Client: The target is an anti-sigma factor antagonist from Cyanobacteriota: MQLFRLTGLIDAFSEPAFRKVLTKCIEEGPQHLILDLSKIEFIDSSGLGVLVQLAKKVQDGGGTLQIVSNPRVTQTVKLVRLEKFLSLQPDLSTALANIETADSAGK

The starting nanobody, numbered sequentially along its chain, is: EVKLVESGGGLVQPGGSLRLSCAASGGDFSLYGRGWYRQTPGKQRDLVADISTSGSTKYGDSVKGRFTISRDNTKNTVYLQMNSLKPEDTAVYYCARTVTYYGGRLTIYIFFWGQGTQVTVSS

Consultant: All structures and binding outcomes here are computed predictions, not measurements.

Client: The binder's Ile108, in the CDR3 loop, rests against the target's Leu6, Val21 and Leu22. Might the Ile108Trp variant be expected to bind more poorly?

Consultant: Yes, poorer binding is expected, so the starting design remains the current lead. The variant cannot be placed reliably on the target, perhaps because tryptophan is too bulky for this hydrophobic spot between a strand and a helix.

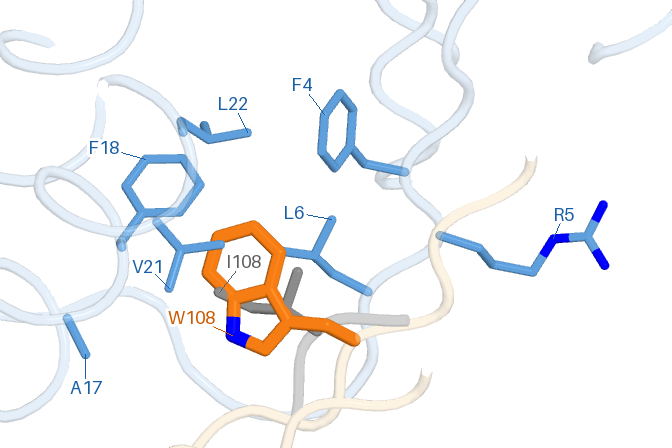
Ile108Trp, with the old side chain gray, the new one orange, and target residues including Leu6, Val21 and Leu22 blue. In every panel, a dashed line is a polar contact in that particular model; only those that persist from model to model count as bonds in the text.

Client: The binder's Leu106 touches the target's Leu6, Leu9, Ile10, Ser14 and Phe18. Would Leu106Trp + Ile108Val, which also shortens that isoleucine, bind better or worse than the current lead?

Consultant: Neither; the prediction is about the same, and the pair is not kept. Trp106 meets the target's Ile10, Ala17, Phe18 and Val21, while Val108 meets its Phe4, Leu6 and Leu22. Both stay hydrophobic, which may suffice, though one change could be offsetting the other.

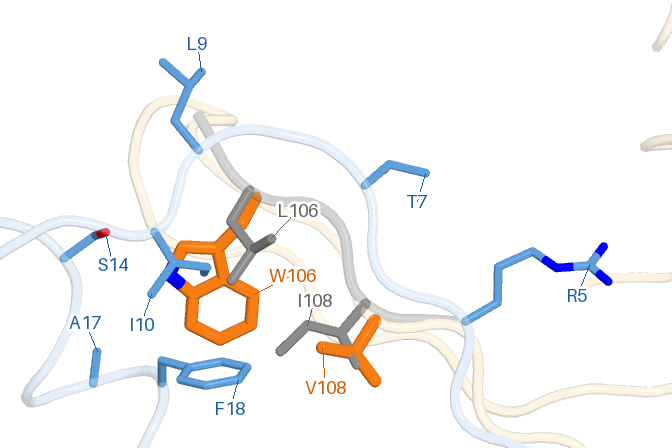
Leu106Trp + Ile108Val, with target residues including Ile10, Ala17 and Phe18.

Client: The binder's Thr107 forms a backbone hydrogen bond with the target's Thr7. What happens to binding in the Thr107Asn variant?

Consultant: It likely stays put, as does the current lead. Asn107 keeps the bond, which uses only main-chain atoms, so another small, neutral polar residue can plausibly serve. Nearby, the binder's Arg105 gains a salt bridge to the target's Asp11 without evident benefit.

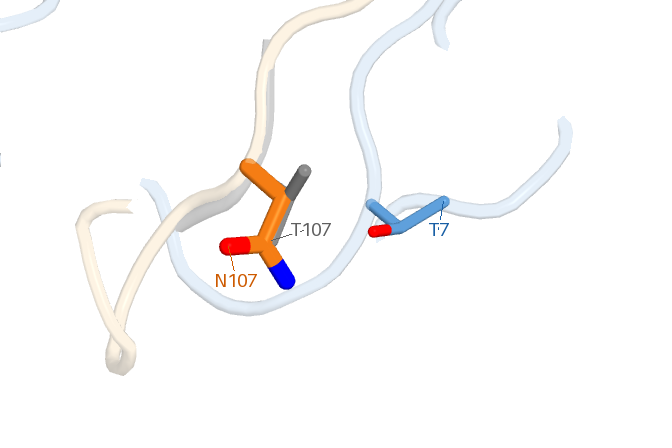
Thr107Asn beside the target's Thr7.

Client: Would Leu106Phe, replacing the leucine that lies among the target's Leu6, Leu9 and Phe18, help or hurt the interaction?

Consultant: Neither, really, as modelled, so leucine stays. The ring touches the target's Ile10, Ser14, Ala17 and Phe18 but leaves its Leu6 and Leu9. That looks like an even trade of hydrophobic contacts.

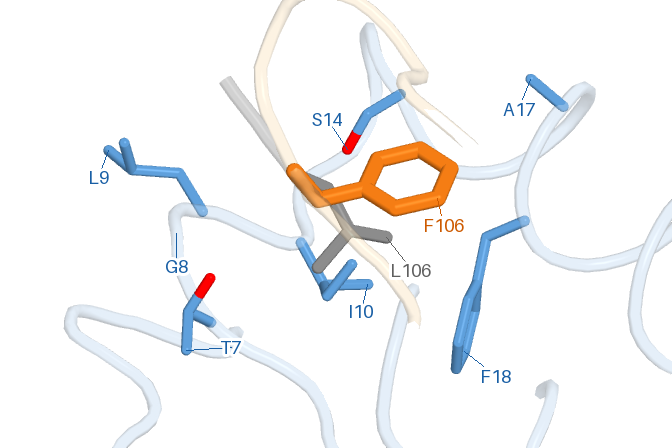
Leu106Phe, with target residues including Ile10, Ser14, Ala17 and Phe18.

Client: Further along CDR3, Ile110 leans on the target's Phe4. Might Ile110Val be expected to weaken binding?

Consultant: No; it is predicted to bind far better and becomes the current lead. Val110 keeps the target's Phe4 and adds its Cys25, while the binder's Arg97 forms a salt bridge with the target's Glu28. Valine is still branched and suited to a strand, and being one carbon smaller may let the loop settle closer to the helix.

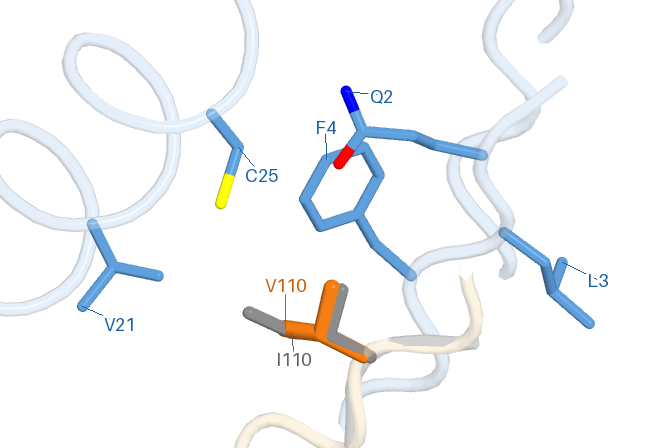
Ile110Val, with target residues including Phe4 and Cys25.

Client: Back at the binder's Thr107, paired with the target's Thr7, would Thr107Asp bind better or worse than the current lead?

Consultant: Worse, according to the prediction. The backbone bond survives, but the binder's Tyr109 loses the target's Arg5, and its Leu106 loses the target's Leu9, despite gains elsewhere. Since the similarly sized asparagine is tolerated in the starting design, the negative charge may be responsible.

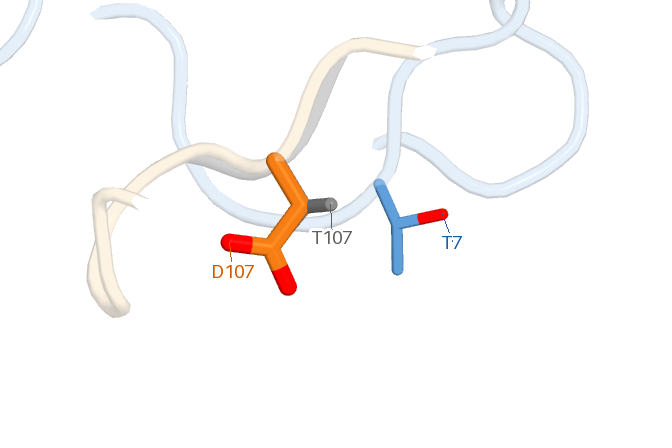
Thr107Asp beside the target's Thr7.

Client: In CDR3, Tyr102 only grazes the target's Ala17, while Arg105 lies against the target's Leu9 and bonds to its backbone. What happens to binding with Tyr102Phe + Arg105Trp?

Consultant: It likely goes down sharply. Both new residues keep those contacts, yet the binder's Arg97 loses its bridge to the target's Glu28, and framework Trp113 loses a backbone bond to the target's Met1. The local contacts don't explain this, and neither change can be blamed alone.

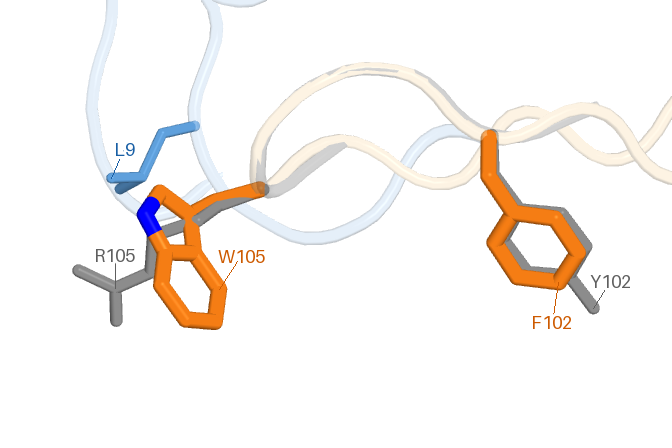
Tyr102Phe + Arg105Trp, with the target's Leu9.

Client: Would Leu106Tyr help or hurt, given that leucine's place against the target's Leu6, Ile10 and Phe18?

Consultant: It is predicted to hurt badly. Tyr106 touches the same residues as phenylalanine does and adds a hydrogen bond to the backbone of the target's Phe18. That bond may not repay the cost of taking a hydroxyl out of water, though the phenylalanine variant comes from an earlier lead, so the comparison is imperfect.

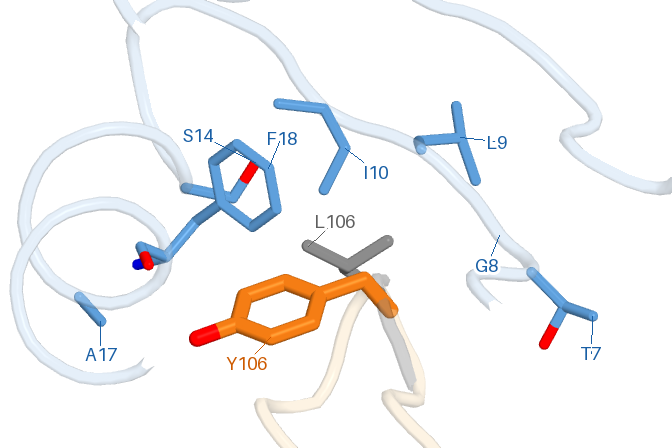
Leu106Tyr, with target residues including Ile10, Ser14, Ala17 and Phe18.

Client: The binder's Gly103 brushes the target's Ser14 and Ala17, and its Val110 sits against the target's Phe4 and Cys25. Might Gly103Tyr + Val110Gln bind more poorly?

Consultant: Yes, much poorer binding is expected. Tyr103 reaches the target's Ala17 and Val21, and Gln110 hydrogen-bonds to its Gln2 while retaining its Phe4. However, the Cys25 contact and the bridge to the target's Glu28 disappear. A longer, polar residue may fit poorly at 110, but the tyrosine could also contribute.

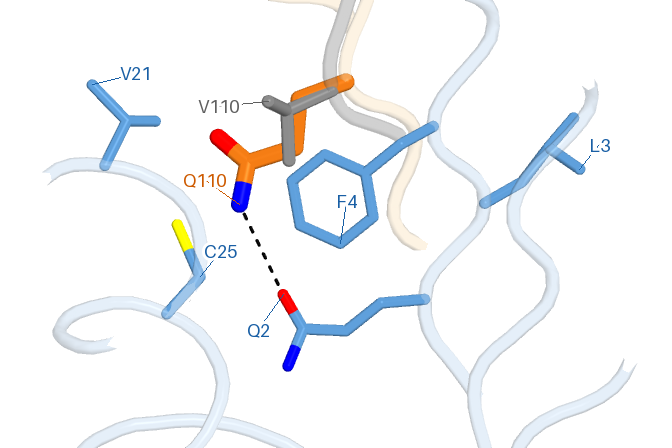
Val110Gln, with target residues including Gln2, Phe4 and Cys25.

Client: Would Leu106Asp, at the binder position facing the target's Leu6, Leu9, Ile10 and Phe18, bind better or worse than the current lead?

Consultant: Far worse, in the prediction, and no dependable bound arrangement emerges. Aspartate would remove hydrophobic surface and put a charge among oily side chains, which is probably costly.

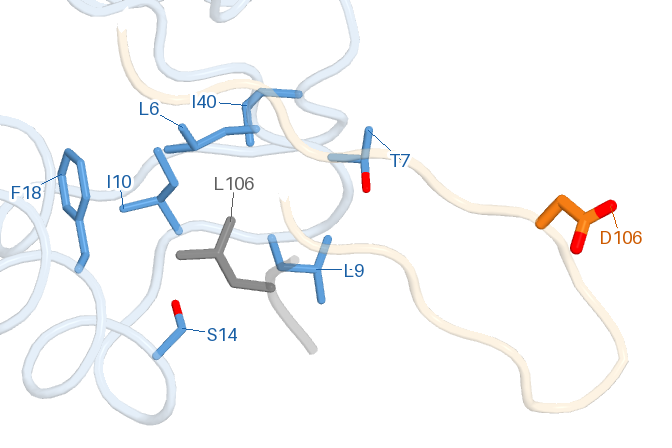
Leu106Asp laid onto the earlier design's pose, with target residues including Leu6, Leu9, Ile10 and Phe18.

Client: What happens to binding with Thr107Trp, where the binder's threonine pairs its backbone with the target's Thr7?

Consultant: It likely falls a long way. That pairing persists, but the binder loses its salt bridge to the target's Glu28 and its backbone bond to the target's Met1. Threonine favors strand geometry, so a bulky replacement might shift the loop and disturb distant contacts.

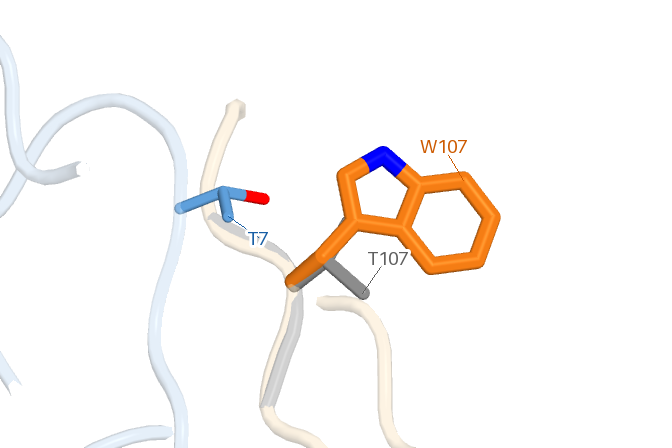
Thr107Trp beside the target's Thr7.

Client: Arg97, at the base of CDR3, makes that bridge to the target's Glu28. Would Arg97Lys help or hurt?

Consultant: It should hurt greatly, going by the prediction. Lys97 makes no lasting target contact, the binder's Phe112 leaves the target's Gln2 and Pro30, and the backbone bond to the target's Met1 goes too. Positive charge alone seems insufficient; arginine's reach and broad hydrogen-bonding tip may be needed.

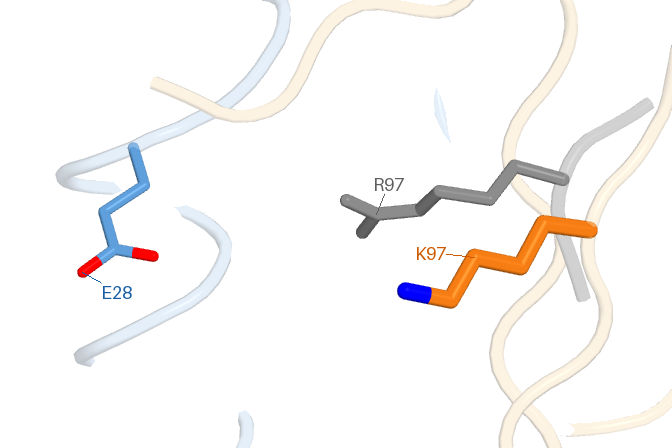
Arg97Lys, with the target's Glu28.

Client: Phe111, in CDR3, bonds to the backbone of the target's Leu3 and covers its Leu3 and Arg5. Might Phe111His be expected to bind more poorly?

Consultant: Yes, far poorer binding is expected. His111 keeps the backbone bond but loses the packing against both residues, and the bonds to the target's Glu28 and Met1 also vanish. A smaller, more polar ring probably covers this strand surface less well.

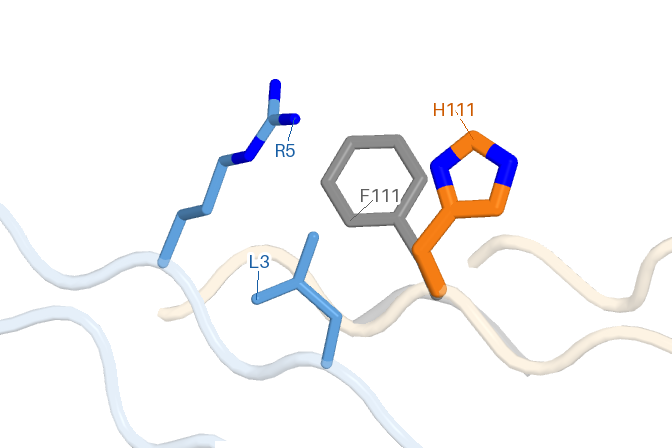
Phe111His, with the target's Leu3 and Arg5.

Client: In the current lead, Ile108 touches the target's Leu6 and Val21, and Phe111 touches the target's Leu3 and Arg5. Would Ile108Phe + Phe111Leu bind better or worse?

Consultant: Far worse is the prediction, with no trustworthy placement to read contacts from. Crowding at 108 would agree with the tryptophan result there, but losing the ring at 111 could matter too.

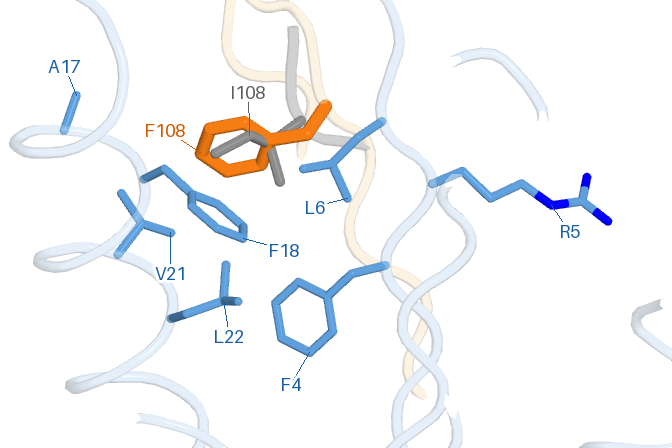
Ile108Phe, with target residues including Leu6, Val21 and Leu22.

Client: Leu31 and Arg34, in the binder's CDR1, have no persistent contact with the target. What happens to binding with Leu31Ala + Arg34Trp?

Consultant: It likely goes up, and both changes join the current lead. Neither new residue touches the target steadily, though the binder's Phe112 gains the target's Gly29 and its Trp113 gains the target's Gln2. An indirect effect on how CDR3 sits is possible, but the contacts don't establish the cause or which change matters.

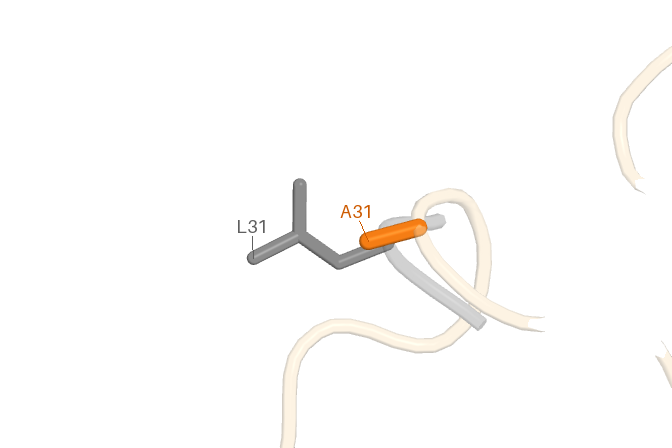
Leu31Ala, with no target residue close enough to be drawn.

Client: Would Gly103Leu help or hurt, where the binder's glycine just skims the target's Ser14 and Ala17?

Consultant: Neither, really; predicted binding is similar, so glycine stays. Leu103 rests on the target's Ala17 and the binder's Arg105 bridges to the target's Asp11, but the binder's Leu106, Ile108 and Trp113 all give up some packing. The gains and losses may cancel.

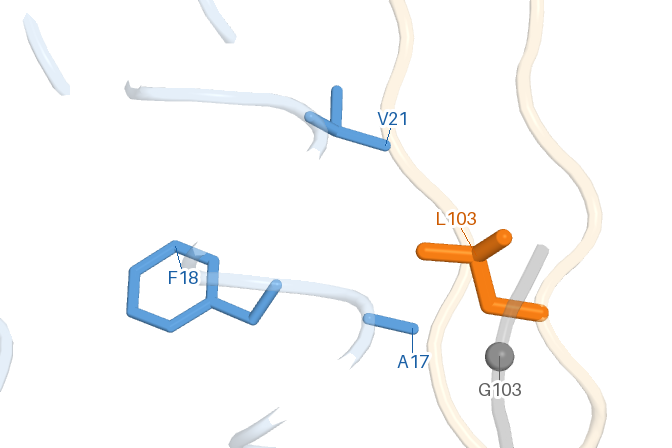
Gly103Leu, with the target's Ala17, Phe18 and Val21.

Client: Might Phe111Trp, replacing the ring that lies over the target's Leu3 and Arg5, be expected to weaken binding?

Consultant: No; it is expected to bind better and becomes the current lead. Trp111 keeps the backbone bond and both packing partners, although the binder's Phe112 and Trp113 lose some contacts. A broader ring may cover the same surface more fully, which would fit the poor result with histidine.

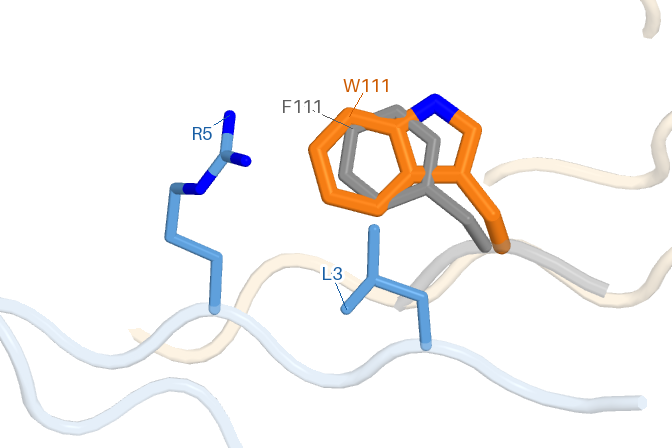
Phe111Trp, with the target's Leu3 and Arg5.

Client: Which design comes out best overall?

Consultant: The one carrying Leu31Ala + Arg34Trp + Ile110Val + Phe111Trp, predicted to bind far better than the start, with a confidently modelled interface: EVKLVESGGGLVQPGGSLRLSCAASGGDFSAYGWGWYRQTPGKQRDLVADISTSGSTKYGDSVKGRFTISRDNTKNTVYLQMNSLKPEDTAVYYCARTVTYYGGRLTIYVWFWGQGTQVTVSS

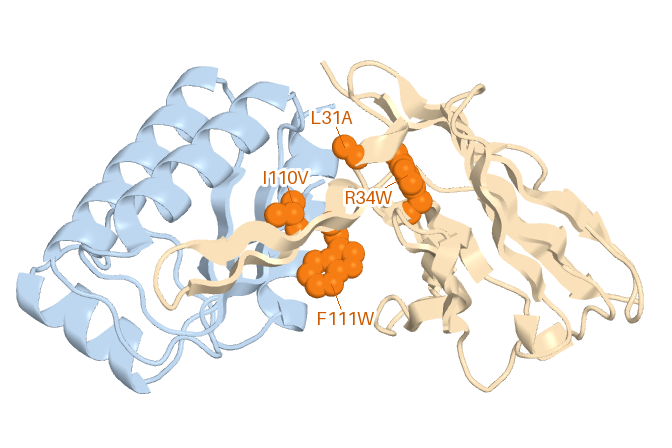
The whole final complex, with the target pale blue, the binder pale orange and the side chains that differ from the start as orange spheres.

Client: So what does this target want from a binder?

Consultant: The predictions favor a CDR3 that runs alongside the target's first strand. Binder residues 105, 107, 109, 111 and framework 113 pair backbone to backbone with the target's Leu9, Thr7, Arg5, Leu3 and Met1, respectively. Between them, hydrophobic side chains face the strand and helix: leucine at 106, isoleucine at 108 and the compact valine at 110. The predictions also favor a large aromatic at 111, a small neutral residue at 107, and arginine at 97 to reach the target's Glu28. The binder's Ala31 and Trp34 are favored as a pair.

They argue against aspartate or tyrosine at 106, aspartate or tryptophan at 107, large rings at 108, histidine at 111 and lysine at 97. An added contact is no guarantee either: the salt bridge to the target's Asp11 appears in several variants, and none of them is predicted to bind better than its lead.